# An antibody Fv against a bacterial acylphosphatase

The target is an acylphosphatase from Saccharospirillaceae, a member of a family of small enzymes that hydrolyse acyl phosphates.

Target sequence: MLCMKAWVYGKVQGVGYRMYCRKRARELGVAGYAQNLPDGRVEVLMYGEEDALSAMIDSLHEGPRFSQVLGVDVERVSTGETPPQGFMTG

The site centres on the target strand running from Q68 to E75. On one side lies a helix bearing I57, D58, H61 and E62. On the other lie strands carrying W7, Y9, G10 and R41, and a loop containing P38 and D39.

Starting antibody: VH: QVQLVQSGAEVRKPGASTKVSCKASGYTFTYKSIHWVRQAPGQGLEWMGIIKPYNGRATYAQKLQGRVTMTRDTSTSTVYMELSSLRSEDTAVYYCARILPYPSGKTPGFAYWGQGTLVTVSS VL: QSVLTQPSSVSGTPGQRVTISCSGSSSISDGTFRNWYQQLPGTAPKLLIYGNDVRASGVPDRFSGSKSGTSASLAISGLQSEDEADYYCAAIDLSLLEYVFGGGTKLTVL

The predicted pose of the binder on its target:
């Protein structure tokens, strides 16, 4: 199990991006969240198996119809004592 | 430590192409986008585009669309910027750049820059 | 012209406070953050301020940034001779999906 954060730049707010992330995360068994940031980015926390996170990152680069993903930057992060359960939007 | 090391200076004739490389080290190459920024002599900074090394997809500044191509080679952790149909106004220092490591809640800026590559276009 | 407008030059004497403005055109969102870069002659730009008001690592606290609406400002207090440089503001233009730089401001320390 790995924990990663991603920051997604582009036309990614108000286009269904966070709901797209939740749907993909649930299909892949990835826990975490997708959250709009005040600067127009989406922050995504991803906790899951390595292959599932790789597939999730693929999905982040694609985005839903009507999004335009300019860039995706990823960092490995340390897990807390309690891993996230489910995948939330905010 | 993050480093971006660029290829050396070039002299080209109008109508030719140039291809500048940027070798990245000190981080996971596919996790971070690489930007290209140029600066003509005595002029300001001009953003050229961004490449995502993860999948090789790029987005270019509208004014350069059709003349610029960005590619990458994950085996060498290197990105490339190719500018075609060169004109004298393309004479500039070309930089690759990468954003800060993750800052909480605020838009990052370009903290890591290559040393720059002077491309001179002359007849 | 440029989406981000800066004065072409500003000047001050050692110890003074100077400000450099950066005005966004109507195409720049109020929510779009400003970054600031210092460029010494013959060198790559150096990030000073990101997210409107956060100093990058190693930047002295006499440099500060602020933003109100589409206008931003870089302030340099206690001006020193080594502050003589070109300064650029930057933002992302979400309507074009591009990063943009202001035209730059030459700071002269008299």
């Amino acid at each position: 199990m790995l924990c990663m954060k991603a920051w997604v730049y582009g036309k990614v707010q108000g286009v269904g991006y966070r709901m797209y992330c939740r749907k993909r995360a649930r299909e892949l068994g990835v826990a975490g969240y997708a959250q709009n940031l005040p600067d127009g980015r989406v922050e995504v926390l991803m906790y899951g198996e390595e292959d599932a996170l790789s597939a999730m990152i693929d999905s982040l680069h694609e985005g839903p119809r009507f999004s335009q993903v300019l860039g995706v930057d990823v960092e490995r992060v340390s897990t807390g004592e309690t891993p996230p359960q489910g995948f939330m939007t905010g | 430590q993050v480093q971006l090391v660029q290829s050396g200076a070039e002299v080209r004739k109008p109508g030719a192409s140039t291809k500048v490389s940027c070798k990245a080290s000190g981080y996971t190459f596919t996790y971070k986008s690489i930007h290209w920024v140029r600066q003509a002599p005595g002029q300001g900074l001009e953003w050229m585009g961004i490449i995502k090394p993860y999948n090789g997809r790029a987005t270019y500044a509208q004014k350069l669309q059709g003349r610029v191509t960005m590619t990458r080679d994950t085996s060498t952790s290197t990105v490339y910027m190719e500018l075609s149909s060169l004109r004298s106004e393309d004479t500039a220092v070309y930089y690759c750049a990468r954003i800060l490591p993750y800052p909480s809640g605020k838009t990052p800026g370009f903290a890591y820059w290559g040393q720059g590559t002077l491309v001179t276009v002359s007849s | 012209q440029s989406v981000l407008t800066q004065p072409s030059s500003v000047s001050g004497t050692p110890g003074q406070r100077v400000t450099i403005s950066c005005s966004g055109s109507s195409s720049i969102s109020d929510g779009t953050f400003r970054n600031w870069y210092q460029q010494l002659p013959g060198t790559a730009p150096k990030l000073l301020i990101y997210g409107n008001d956060v100093r990058a690592s190693g930047v002295p606290d006499r440099f500060s940034g602020s933003k109100s609406g589409t206008s931003a400002s870089l302030a340099i207090s206690g001006l020193q001779s080594e502050d003589e440089a070109d300064y650029y503001c930057a933002a992302i233009d979400l309507s074009l999906l591009e990063y943009v730089f202001g035209g730059g401001t030459k700071l002269t320390v008299l």

Numbering runs sequentially along each chain. All structures and outcomes here are computed, and no judgement of binding has been checked by experiment. Each design is built on, and compared with, the working design, meaning the best so far.

## Along the central strand

The first design combines heavy-chain I50V with light-chain F33A. In the starting antibody, the isoleucine rests against target L70 and the phenylalanine covers target P38 and D39. The modelled interface deteriorates. The valine still reaches L70, but the alanine makes no lasting contact, and heavy-chain K32 no longer lies against target E75. Uncovering the loop is a plausible cost, although the mutations are not tested separately.

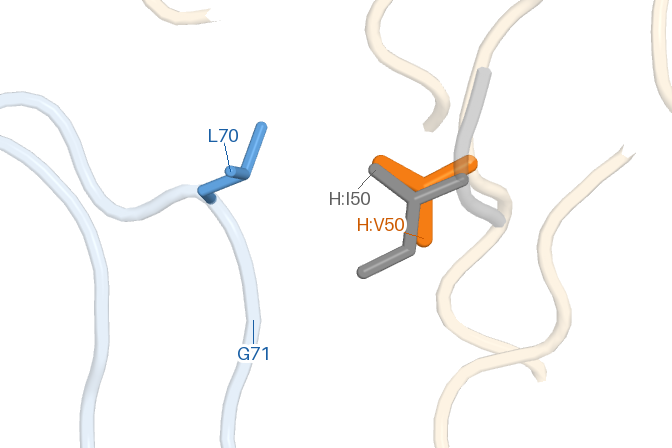
Heavy-chain I50V beside target L70 and G71, with the old side chain in gray, the new one in orange and target residues in blue. Throughout, dashed lines are the polar contacts of just the one model drawn; only those that persist from model to model count as bonds in the text.

Heavy-chain S33L comes with light-chain G31Q. The serine hydrogen-bonds to target D73 through both side chain and backbone, while the glycine only grazes target P38 and D39. Here the modelled interface deteriorates. The leucine spreads over target Y9, G71, V72 and D73 and keeps the backbone bond, but its side chain cannot donate a hydrogen bond. The glutamine finds no partner, and heavy-chain K52 and K106 lose their bonds to target V69 and R41. Added nonpolar contact apparently fails to repay the lost polar pairing.

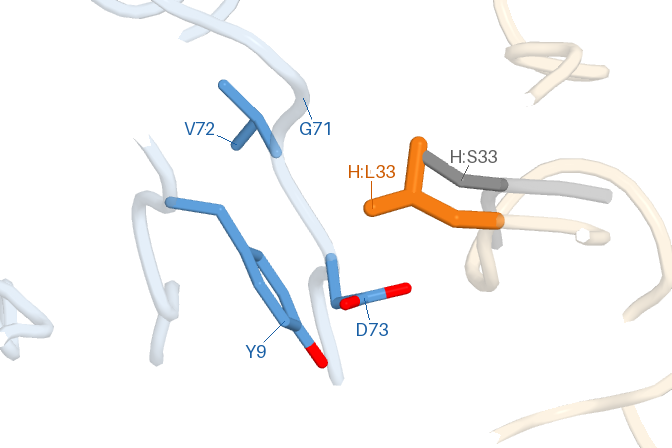
Heavy-chain S33L with target Y9, G71, V72 and D73.

In heavy-chain Y31R/I99P, the tyrosine being replaced lies against target V74 and shares a backbone-to-backbone hydrogen bond with it, and the isoleucine contacts target D73. The modelled interface deteriorates sharply. The arginine preserves the backbone bond without covering V74, and the proline hardly reaches D73. Either loss may matter, and proline could also distort the base of CDR-H3.

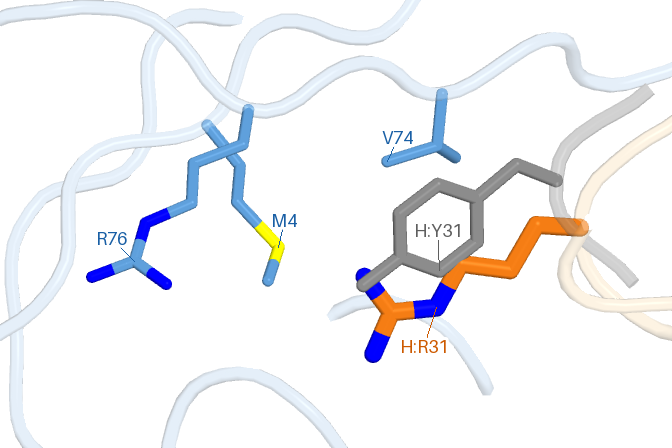
Heavy-chain Y31R with target M4, V74 and R76.

## CDR-H2 and the helix

Heavy-chain I50E/R57Q changes the isoleucine beside target L70 and an arginine that has no regular partner. The result is a severe deterioration of the modelled interface, and the antibody cannot be placed reliably. There are no new contacts to interpret, but burying a carboxylate against leucine would probably be costly, as might losing positive charge near an acidic surface.

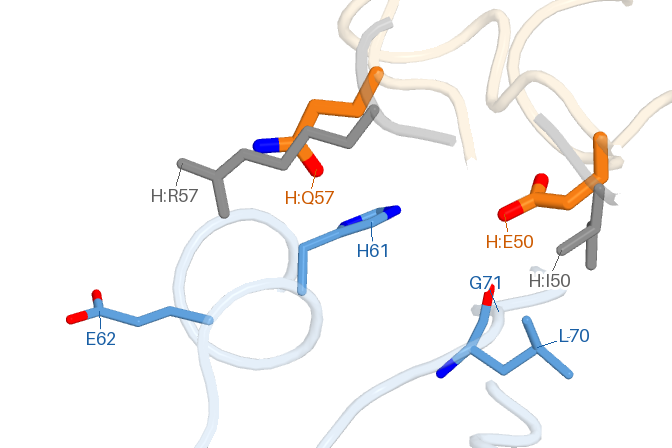
Heavy-chain I50E/R57Q with target H61, E62, L70 and G71.

Heavy-chain S33R/Y54I replaces the serine bonded to target D73 and a tyrosine that lies across target I57, D58 and H61, hydrogen-bonding to D58. The modelled interface deteriorates greatly, and the antibody docks differently. The arginine now bonds to the backbone of target H61 and E62 and leans on E62 and V69, while the isoleucine is disengaged. Arginine may be too long for the space beside D73, and isoleucine offers the helix neither ring nor hydroxyl.

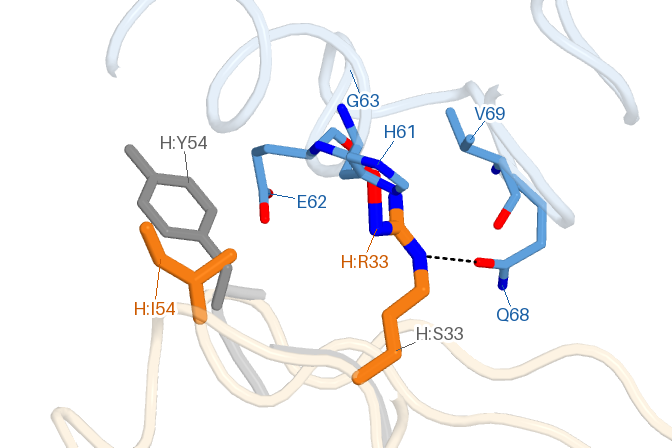
Heavy-chain S33R/Y54I, with the old binder laid onto the new pose, near target H61, E62, G63, Q68 and V69.

Heavy-chain Y54V/P108S alters the same helix-facing tyrosine and a proline that brushes target Y9 and R41. Deterioration of the modelled interface is large, with a change of pose. The valine meets target E62, and the serine hydrogen-bonds to target D73. Two different replacements of heavy-chain Y54 have now accompanied a displaced antibody, suggesting that it helps set the orientation.

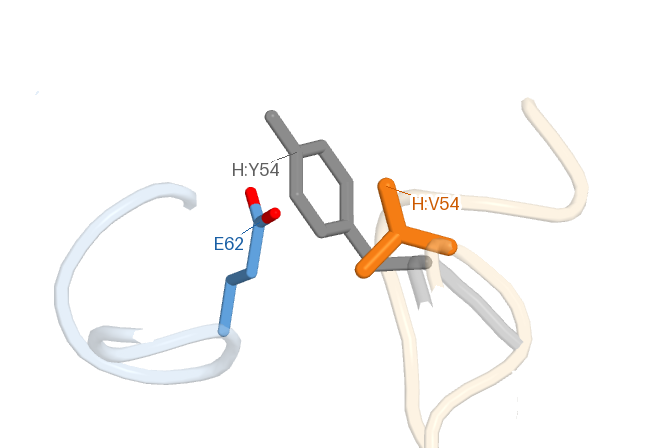
Heavy-chain Y54V near target E62, with the old binder laid onto the new pose.

## Around D73 and E75

Heavy-chain Y31V/Y102I exchanges two tyrosines. The first contacts target V74, while the second hydrogen-bonds to target K5 and lies against K5, W7 and E75. The modelled interface deteriorates so far that no dependable pose emerges. Shrinking both rings at once may remove too much surface at this end of the site.

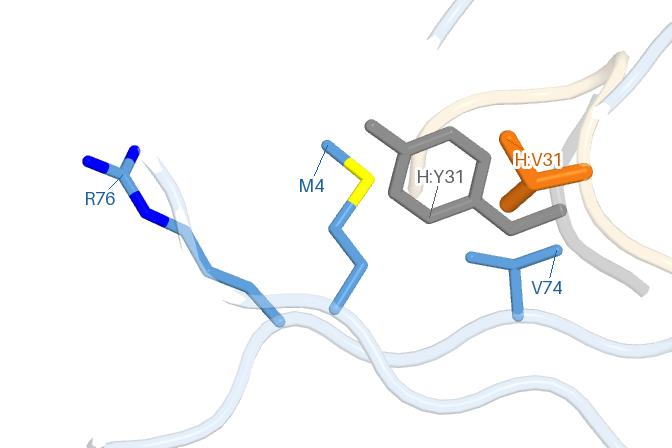
Heavy-chain Y31V with target M4, V74 and R76.

Heavy-chain N55Y/Y102M changes an asparagine at the fringe of target H61 along with the tyrosine against target K5, W7 and E75. The modelled interface deteriorates markedly, leaving the antibody's position uncertain. The new tyrosine might crowd the helix, or the methionine might suit this background poorly, but there are no contacts to settle the matter.

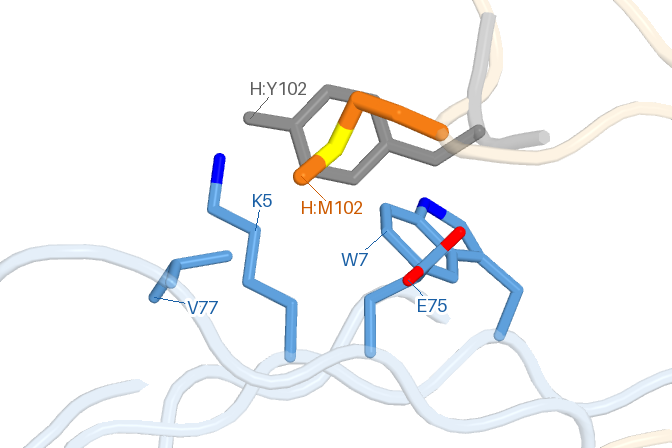
Heavy-chain Y102M, laid onto the earlier design's pose, with target K5, W7, E75 and V77.

Heavy-chain S33N is paired with light-chain I92L. The serine is the partner of target D73, and the isoleucine has no persistent target contact. The modelled interface improves, and this becomes the working design, carrying both mutations forward. The asparagine keeps the bonds to D73, adds one to the backbone of target V72 and fits against G71. The new leucine skims target L70, and light-chain L94 settles against target G10. An amide, able to donate and accept hydrogen bonds, seems to suit this spot better than leucine or arginine, though the light-chain mutation may share the credit.

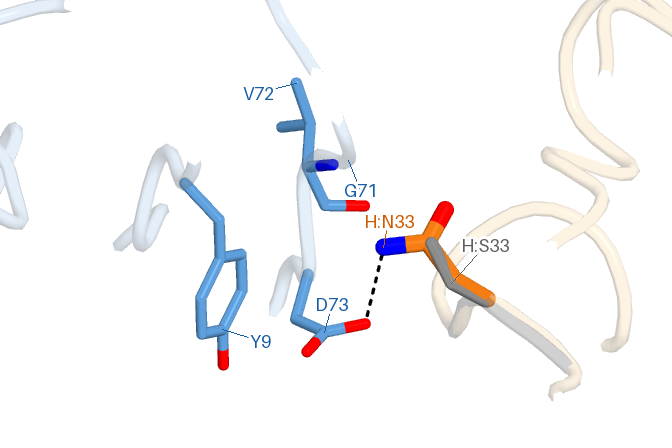
Heavy-chain S33N with target Y9, G71, V72 and D73.

## The flanks of the strand

Heavy-chain K32D/Y54S acts on the strand and the helix together. The lysine contacts target D73, bonds to the V74 backbone and forms a salt bridge with E75. The tyrosine retains its helix contacts and now also bonds to the backbone of target S54. The modelled interface deteriorates steeply as the pose shifts. The aspartate has no stable partner, and the serine bonds to target E62. Repulsion from D73 and E75 probably compounds the loss of the ring.

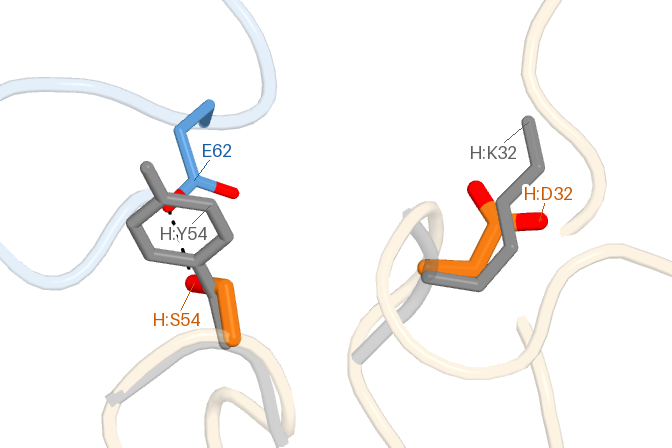
Heavy-chain Y54S/K32D near target E62, with the old binder laid onto the new pose.

Heavy-chain Y31R returns alongside light-chain L97S. The tyrosine sits on target V74, and the leucine against target G10, K11 and Q68. A major deterioration of the modelled interface follows, with no trustworthy placement. Nonpolar cover is presumably lost at both ends of the strand.

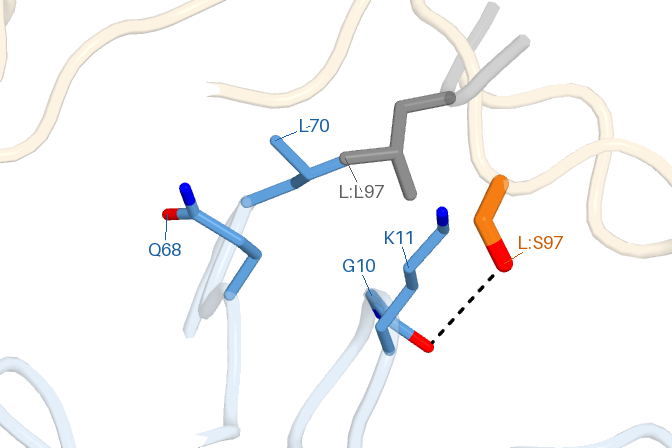
Light-chain L97S with target G10, K11, Q68 and L70.

## CDR-H3 over Y9 and R41

Next comes heavy-chain I99L/Y102S. In the working design, the isoleucine rests on target Y9 and the tyrosine no longer holds a steady contact. The modelled interface improves, so both mutations enter the working design. The leucine stays on Y9, the serine lightly touches target W7 and R41, and light-chain S95 gains a backbone hydrogen bond to target K11. Shedding an idle ring may let the loop settle, though the contacts explain little. Earlier substitutions at heavy-chain 102 had different partner mutations and removed a tyrosine that was still engaged.

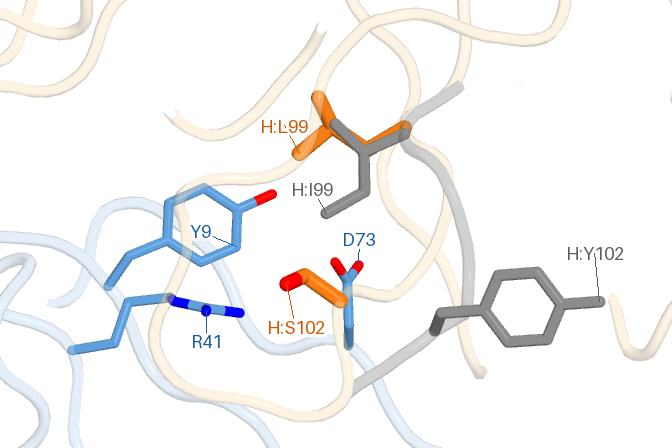
Heavy-chain Y102S/I99L with target Y9, R41 and D73.

Heavy-chain G105P joins light-chain I28L. The glycine skirts target L37, P38, D39 and R41, and the isoleucine makes no consistent contact. The modelled interface is essentially unchanged, and neither mutation is kept. The proline meets target P38, while the leucine remains unengaged. Gains elsewhere include a backbone bond from heavy-chain S104 to target R41, but heavy-chain N33 and I50 let go of target Y9, and the bond to target K11 disappears. These exchanges appear to cancel.

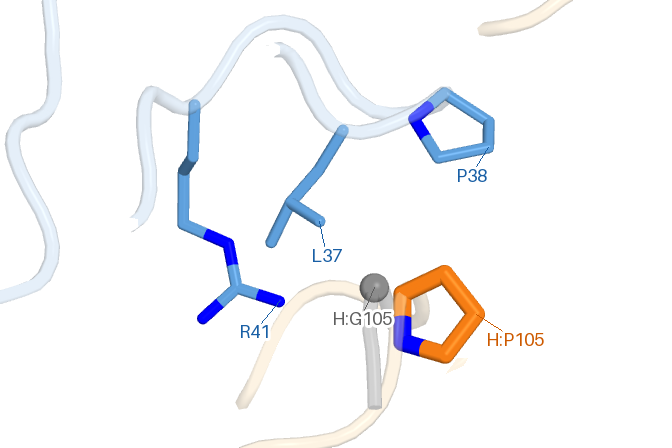
Heavy-chain G105P with target L37, P38 and R41.

## Beside V74

Heavy-chain Y31E and light-chain F33V replace the rings against target V74 and D39, respectively. The modelled interface deteriorates. The glutamate maintains both kinds of V74 contact and adds a salt bridge to target R76, but the valine scarcely reaches D39. Heavy-chain K32 loses its bridge to target E75, and backbone bonds to target D39 and K11 vanish. The new ion pair seems insufficient to offset these losses.

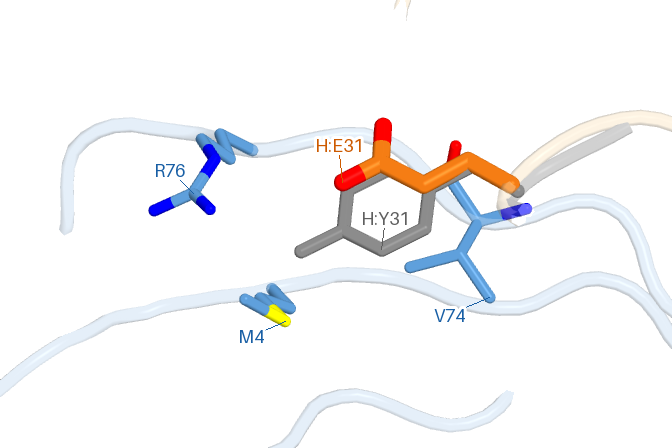
Heavy-chain Y31E with target M4, V74 and R76.

Heavy-chain Y31L/T59K changes the tyrosine on target V74 and a threonine on target L70. With this pair, the modelled interface deteriorates. Both new residues keep their predecessors' contacts, and heavy-chain N33 regains a backbone bond to target D73, while heavy-chain I50 slips off target Y9. The contacts do not clearly account for the decline.

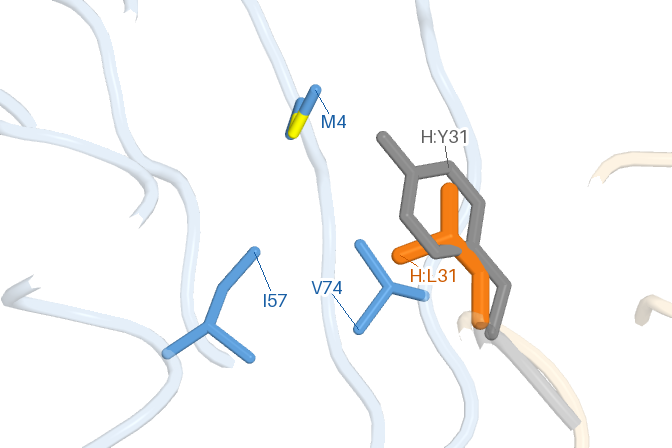
Heavy-chain Y31L with target M4, I57 and V74.

## The interface as a whole

The best design carries heavy-chain S33N/I99L/Y102S and light-chain I92L. Its modelled interface is far better than the starting one and is predicted with confidence.

Final antibody: VH: QVQLVQSGAEVRKPGASTKVSCKASGYTFTYKNIHWVRQAPGQGLEWMGIIKPYNGRATYAQKLQGRVTMTRDTSTSTVYMELSSLRSEDTAVYYCARLLPSPSGKTPGFAYWGQGTLVTVSS VL: QSVLTQPSSVSGTPGQRVTISCSGSSSISDGTFRNWYQQLPGTAPKLLIYGNDVRASGVPDRFSGSKSGTSASLAISGLQSEDEADYYCAALDLSLLEYVFGGGTKLTVL

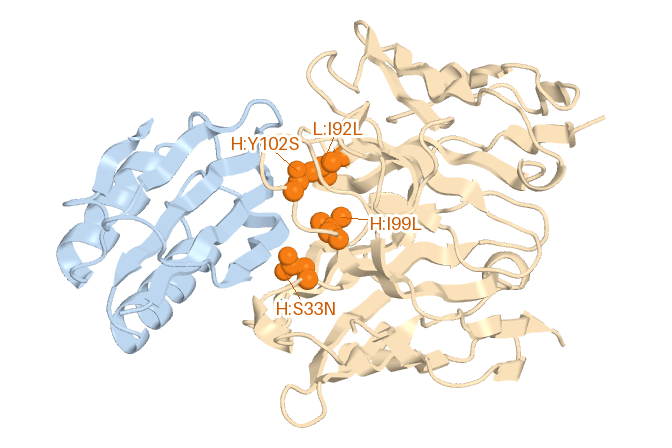
The final complex, with the target in pale blue, the binder in pale orange and side chains that differ from the start as orange spheres.

Because mutations came in pairs, preferences at single positions remain inferences. Along the central strand, the predictions favor a compact amide at heavy-chain 33, bonding to target Y9, V72 and D73, with heavy-chain K32 pairing with target E75 and heavy-chain K52 bonding to the target V69 backbone. They favor tyrosines at heavy-chain 31 and 54, covering target V74 and the helix, and heavy-chain R57 opposite target E62.

Aliphatic side chains suit heavy-chain 50 and 99, over target L70 and Y9, and light-chain 94 and 97, near target G10. Light-chain F33 and heavy-chain T107 hold target D39, while serine serves at heavy-chain 102 once that position is disengaged.

The predictions argue against acidic residues at heavy-chain 32 or 50, leucine or arginine at heavy-chain 33, proline at heavy-chain 99, serine at light-chain 97, and giving up the rings at heavy-chain 31 and 54 or light-chain 33.